# Shaping a minibinder's interface with Csm2

The starting design is a 93-residue minibinder that lays its third and fourth helices against Csm2, a CRISPR system Cms protein from Chloroflexota. All structures and changes in binding described here come from computation, not experiment.

Target sequence: MAKPGTSPTGASKGSPPAAGANPSQERQAIFQIIQNGDYATLVERAEQLGRELAAQRLTTSQIRNVFGEVKRLQMRFDANRLRMLKPKLAYMGARAGTGGQKLREVLTSAVDAVFSGNPTEQETLQRFQRMVDFFEAILAYHKAFGGRDR

Starting binder: MPEWIRIAKRLVRRLLRELREGGPGDYEEYKELVEEAAEELMELARGMKDPSEVFKAASFIFDLEEFLDFYEEGDYEEAENLLRFMERELERE

Predicted complex (target, then binder):
């Protein structure tokens, strides 16, 4: 007789895998946050990223140019200006070490998630708001975990 | 209304008034006001028990720092636009 023991409990109660530096899984989580409004994942990933960026000594000053561009878009949204954020991120990330490259990758994935799949204008604005929420949460955690101004 | 929101509203309204009346050249005064308020708000945030309230206060402090950056760059229109945006966000609280 091949009767094993009790049936397994297979229910997953955990969030998506968030630990580690797997770029594909991180990009997938960012898409889930931005496109589907998964705020539980947003908070969980923002905490992890904020801690990672602080540990890599990314400073608030190095973030501010990006934050200013995002804030301008939040005050007056323009889809083409948001698309142009990607080359700006590449330029800024090239100058800011490992933490800057990480922030660039995260925000580039978020911009990609905003535009992917032919969204309507209303969907684009909704996704952009989630990108803003995500970015601000990352910055809040970065500050909380000892991120430096310089 | 939480105490930090009362402080934040008062600050934003003062900054809007002074920006219109003082104009360019008062950056060091604005910087001093922002730094004093940020310190007070950070102290209040350390006593907060609700993480969502802490994050809202932190977001407001980030916006104050961005106001100073716009002003230092000479983008006074965007500095004022940001203060009005912040005022609207605070009224929703």
């Amino acid at each position: 007789m091949a009767k094993p023991g009790t049936s397994p409990t297979g229910a997953s109660k955990g969030s998506p895998p968030a630990a580690g530096a797997n770029p594909s899984q991180e990009r997938q989580a960012i898409f889930q946050i931005i496109q589907n409004g998964d705020y539980a994942t947003l908070v969980e990933r923002a905490e992890q990223l904020g801690r990672e960026l602080a540990a890599q000594r990314l400073t608030t000053s190095q973030i501010r140019n990006v934050f200013g561009e995002v804030k301008r878009l939040q005050m007056r949204f323009d889809a083409n200006r948001l698309r142009m954020l990607k080359p700006k991120l590449a330029y800024m990330g090239a100058r800011a070490g490992t933490g800057g490259q990480k922030l660039r990758e995260v925000l580039t994935s978020a911009v990609d998630a905003v535009f992917s799949g032919n969204p309507t204008e209303q969907e684009t604005l909704q996704r952009f708001q989630r990108m803003v929420d995500f970015f601000e949460a990352i910055l809040a955690y970065h500050k909380a975990f000892g991120g430096r101004d310089r | 209304m939480p105490e930090w929101i009362r402080i934040a509203k008062r600050l934003v309204r003062r900054l809007l008034r002074e920006l219109r009346e003082g104009g360019p050249g008062d950056y060091e005064e604005y910087k001093e006001l922002v730094e004093e308020a940020a310190e007070e708000l950070m102290e209040l945030a350390r006593g907060m028990k609700d993480p969502s309230e802490v994050f809202k206060a932190a977001s407001f402090i980030f916006d104050l720092e961005e106001f100073l950056d716009f002003y230092e760059e000479g983008d006074y229109e965007e500095a004022e636009n940001l203060l009005r945006f912040m005022e609207r966000e605070l009224e929703r609280e």

On binder helix 3, F62 rests against the target's F67, L139 and A140, while E66 lies over the target's F67 and G68. On helix 4, L82 and F85 cover the target's M75 and its neighbours. Around these contacts, acidic binder residues form salt bridges with the target's R64, K71, R72, R76 and K143.

Each trial alters the reference, the best design so far, and is compared with it.

## The surface from target R64 to R76

Trial 1 combines D75R, in the binder loop that forms a salt bridge with target R72, and F85Y, at a ring resting on target Q74 and M75. The result is a large predicted loss, with no reliable model of the complex. Placing arginine opposite arginine could turn attraction into repulsion, but the tyrosine may also be responsible.

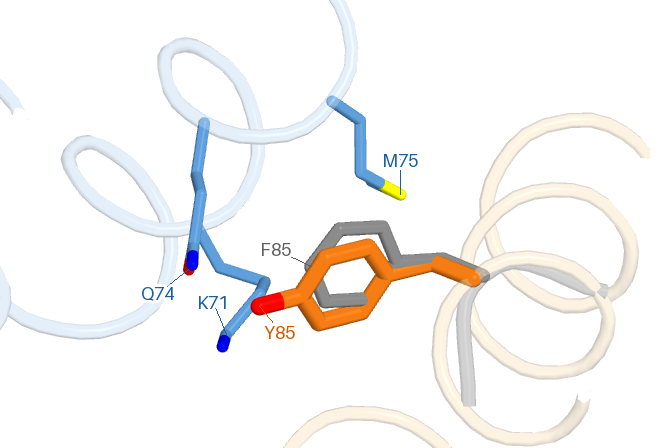
F85Y overlaid on the earlier pose near target K71, Q74 and M75, with the old side chain gray, the new one orange and target residues blue. Here and below, any dashes link polar atoms that lie close in one sampled model; only those that persist from model to model count as bonds in the text.

Trial 2 makes the single substitution E66M, where the glutamate lies against target F67 and G68. This is predicted to improve binding. Methionine keeps those neighbours and also reaches target R64 and K71. A flexible, nonpolar chain probably suits the aromatic ring and exposed glycine better than a carboxylate, which is costly to remove from water. The E66M design becomes the reference.

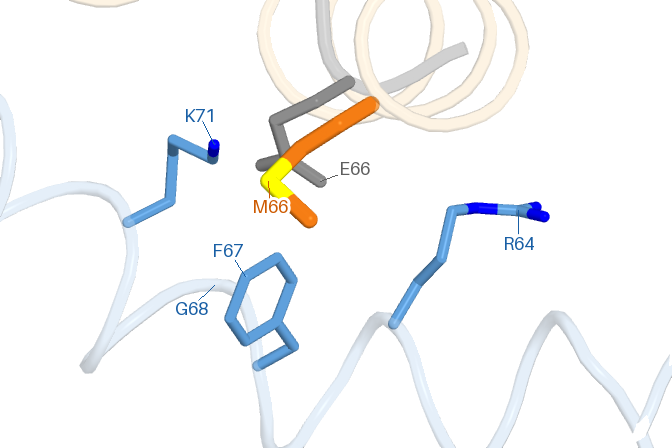
E66M beside target R64, F67, G68 and K71.

Trial 3 pairs L82F with F85Y. The original leucine touches target K71 and M75, and the phenylalanine touches target Q74 and M75. The variant is a much poorer predicted binder and has no convincing placement on the target. Enlarging both side chains may crowd this patch, though their effects cannot be separated.

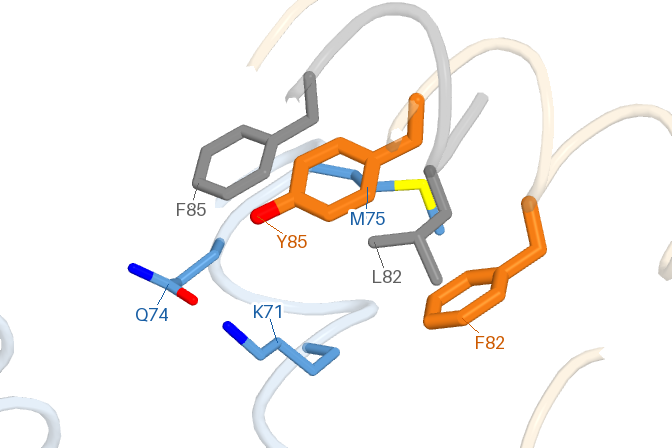
L82F and F85Y near target K71, Q74 and M75.

In trial 4, E78D shortens a helix 4 residue that forms a salt bridge with target R76. Predicted binding is essentially unchanged. The aspartate lies against target R72 and pairs with it instead, apparently trading one arginine for another at little cost. The reference keeps its glutamate.

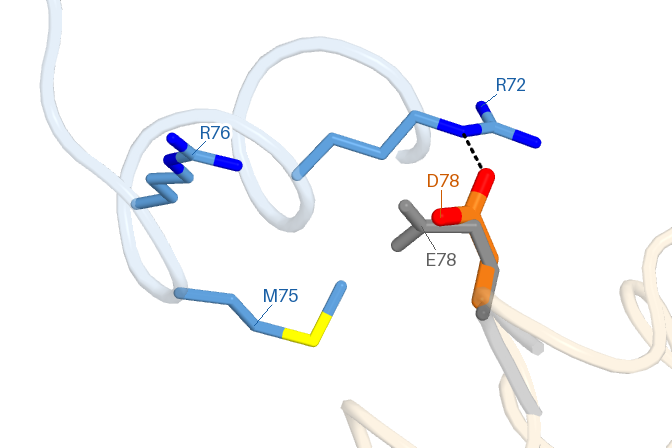
E78D among target R72, M75 and R76.

Trial 5 introduces L82Y and R88Y, replacing the leucine against target K71 and M75 and an arginine that only grazes M75. Together they are predicted to diminish binding sharply. No dependable pose emerges, so poor accommodation of a ring at position 82 is only one possible explanation.

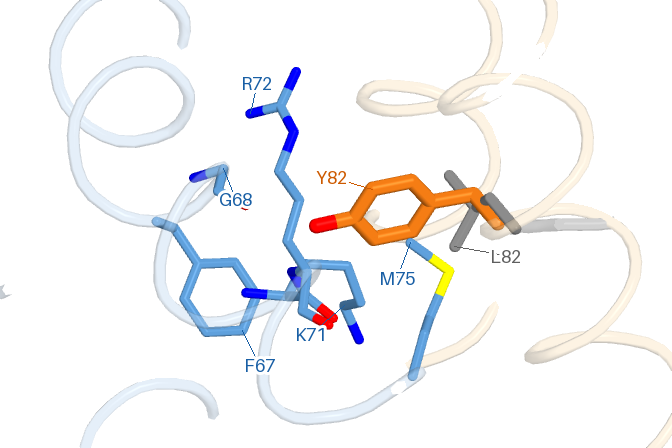
L82Y overlaid on the earlier pose, with target F67, G68, K71, R72 and M75.

Trial 6 tests F85L alone, removing the ring that covers target Q74 and M75. A large predicted loss follows. Leucine still touches Q74 but no longer M75, while binder F70 picks up M75 and binder E89 hydrogen-bonds to Q74. Position 85's lost contact with the methionine may matter more, in this setting, than those additions.

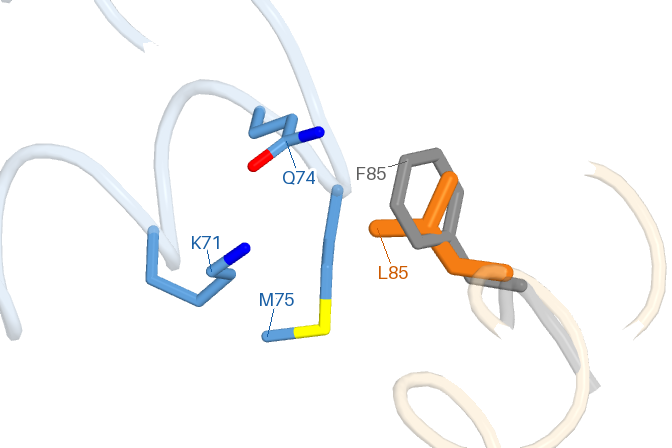
F85L near target K71, Q74 and M75, with the old binder overlaid on the new pose.

## The polar contacts and neighbouring helix 4

Trial 7 makes S59A, D63N, D75E and E78D. The serine hydrogen-bonds to target E136, and the three acids form salt bridges with target K71, R72 and R76, respectively. The combination is predicted to impair binding. Binder A59 has no stable partner, N63 replaces the salt bridge to K71 with a hydrogen bond, and E75 only brushes R72, which D78 now engages. Weaker charge pairing is a plausible cause, although no single substitution can be blamed.

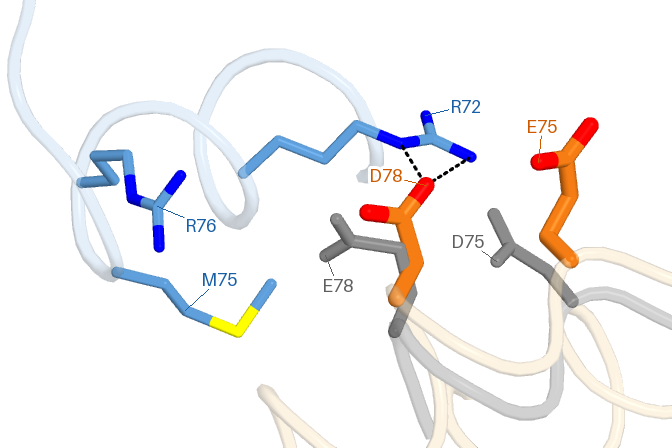
D75E and E78D near target R72, M75 and R76.

Trial 8 brings together D69Q, F70Q, D75E and L82Y. In the reference, D69 pairs with target R64, F70 and D75 both engage target R72, and L82 touches target K71 and M75. The predicted loss is severe, and the binder cannot be placed with confidence. Removing a charge and an aromatic contact while enlarging position 82 offers several possible causes.

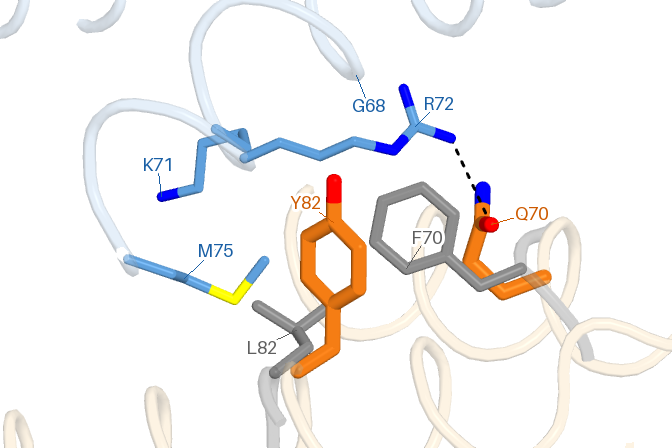
F70Q and L82Y near target G68, K71, R72 and M75.

Trial 9 changes only the leucine against target K71 and M75, through L82V. This is a far poorer predicted binder, again without a reliable pose. Valine is nonpolar but shorter, and its branching near the backbone is less favourable in a helix. Alongside the aromatic variants, this suggests that leucine's particular shape matters, either for the interface or for the binder's own fold.

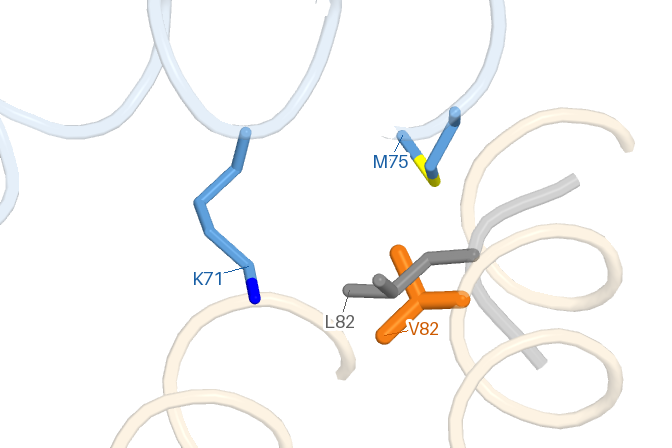
L82V beside target K71 and M75.

## Helix 3 around target F67 and L139

In trial 10, F62Y adds a hydroxyl to the ring that now sits among target T60, R64, F67 and L139. It is predicted to diminish binding. Tyrosine hydrogen-bonds to the backbone of target L139 and touches K143, but leaves R64, and binder S59 loses its bond to target E136. The new hydrogen bond perhaps fails to repay the cost of fitting a polar group here.

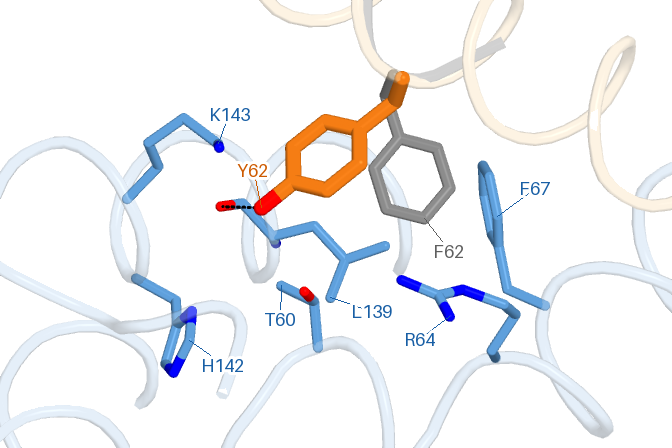
F62Y among target T60, R64, F67, L139, H142 and K143.

Trial 11 combines F62Y, D63Q, M66W and F85L. Binder F62 and M66 share target R64 and F67, D63 pairs with target K71, and F85 covers target Q74 and M75. The outcome is a large predicted loss. The binder shifts: Y62 leaves target F67 and L139, W66 moves toward target T60 and I63, and the salt bridges from position 63 to K71 and from binder E65 to R64 disappear. The bulkier helix 3 residues may displace the interface, even though L85 reaches target M75 here.

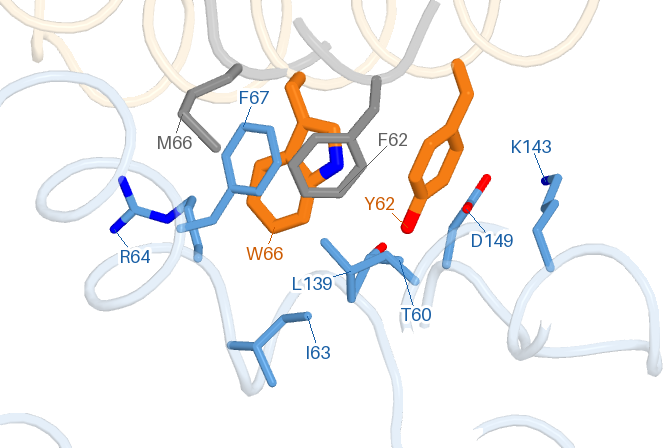
M66W and F62Y with target T60, I63, R64, F67, L139, K143 and D149.

Trial 12 makes F55T, E65D, D69E and L82R. Binder F55 rests on target A140 and Y141, both acids pair with target R64, and L82 contacts target K71 and M75. These substitutions are predicted to impair binding greatly, leaving no trustworthy pose. An arginine beside target K71 could be repelled, but the lost ring and altered acid lengths might contribute too.

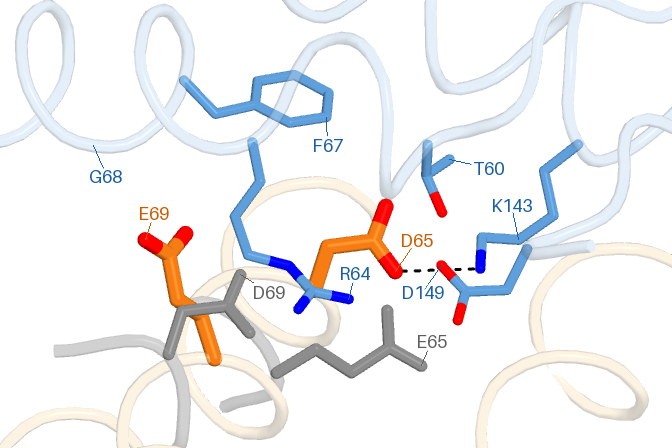
E65D and D69E near target T60, R64, F67, G68, K143 and D149.

Trial 13 replaces two binder rings through F62M and F85N. The first touches target T60, R64, F67 and L139, and the second target Q74 and M75. This design is a much poorer predicted binder. M62 touches target L139 and A140 but not F67, N85 retains only M75, and binder L82 loses target K71. Thinner nonpolar coverage of both patches may explain the result.

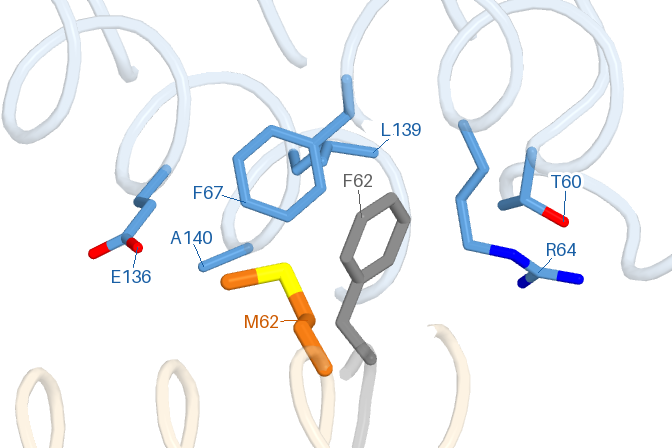
F62M near target T60, R64, F67, E136, L139 and A140.

Trial 14 pairs S59A, which removes the hydrogen bond to target E136, with F62L, at the ring among target T60, R64, F67 and L139. The pair is predicted to boost binding. Leucine keeps F67 and L139, while alanine only skims E136. With contacts lost rather than gained, the structure offers no clear explanation, though both new residues favour helices. Both substitutions enter the reference.

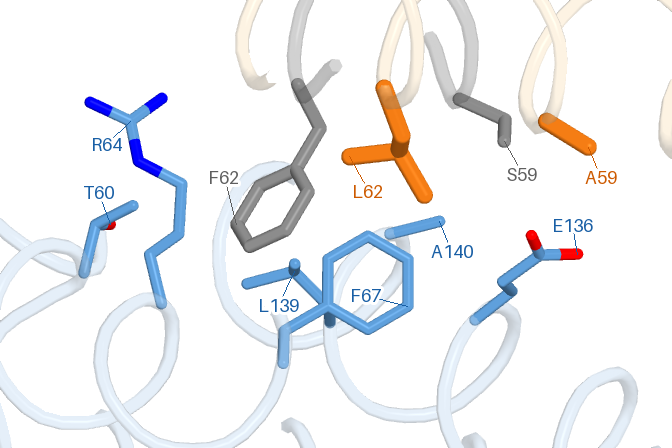
F62L and S59A near target T60, R64, F67, E136, L139 and A140.

## The edges near target Y39 and M75

Trial 15 combines S52R, F55L, E78D and F85L. In the current reference, S52 has no consistent partner, F55 lies on target D133, E136 and A137, E78 grazes target R72 and M75, and F85 covers target Q74 and M75. The set yields a predicted gain and is carried forward.

Binder R52 reaches target Y39, L55 settles on target A137 and Y141, and D78 touches target M75 and forms a salt bridge with R72. L85 holds both Q74 and M75, and binder E89 hydrogen-bonds to Q74, although binder L82 loses its target contacts and E65 its bridge to R64. Broader coverage at the edges may help, but credit cannot be divided. F85L, unfavourable alone in trial 6, is evidently tolerated in this company.

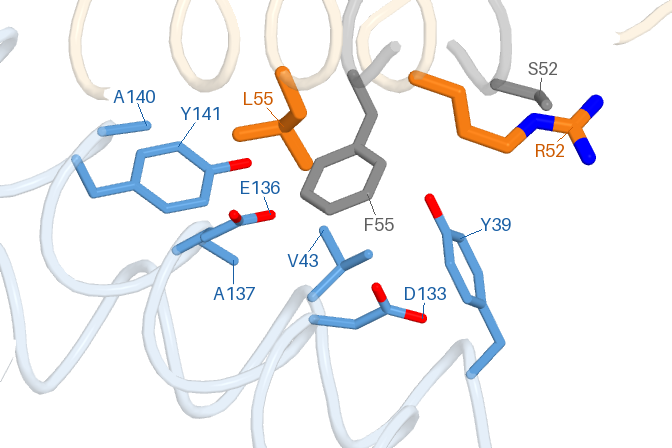
F55L and S52R near target Y39, V43, D133, E136, A137, A140 and Y141.

## What Csm2 asks of a binder

The best design overall is that of trial 15, carrying S52R, F55L, S59A, F62L, E66M, E78D and F85L. It is a far better predicted binder than the start, with a confidently modelled interface.

Final binder: MPEWIRIAKRLVRRLLRELREGGPGDYEEYKELVEEAAEELMELARGMKDPREVLKAAAFILDLEMFLDFYEEGDYEDAENLLRLMERELERE

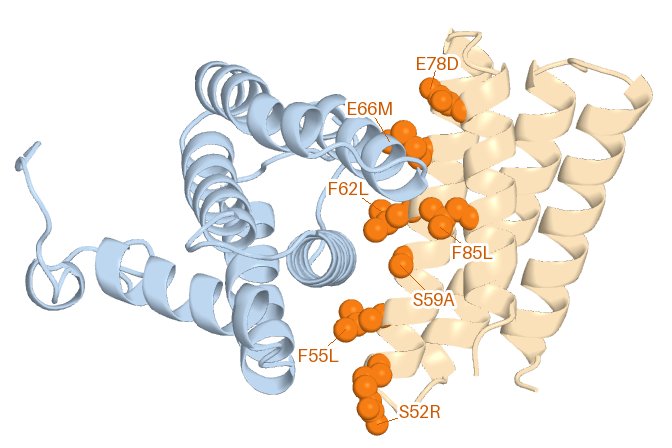
The final complex, with the target pale blue, the binder pale orange and side chains that differ from the start as orange spheres.

The predictions favour a nonpolar face of moderate bulk on helix 3: methionine at binder position 66 over target F67 and G68, and leucine at 62 against F67 and L139. Only the methionine shows a predicted gain in isolation. The favoured combination extends this face with A59 against target E136, L55 against A137 and Y141, and R52 reaching Y39.

Around that face, the predictions favour binder acids opposite the target's positive charges: D63 with K71, E65 with K143, D69 with R64, and D75 and D78 with R72. Binder F70 also covers target R72. Position 85 appears to need a nonpolar side chain touching both target Q74 and M75, and whether leucine suffices depends on the rest of the design.

The predictions argue for keeping leucine at 82, even though it ends without direct target contacts, because every variant replacing it loses a reliable pose. They also discourage tyrosine at 62 and, less certainly because these come only in combinations, tryptophan at 66, tyrosine or asparagine at 85, and removing or reversing the acids that face the target's basic residues.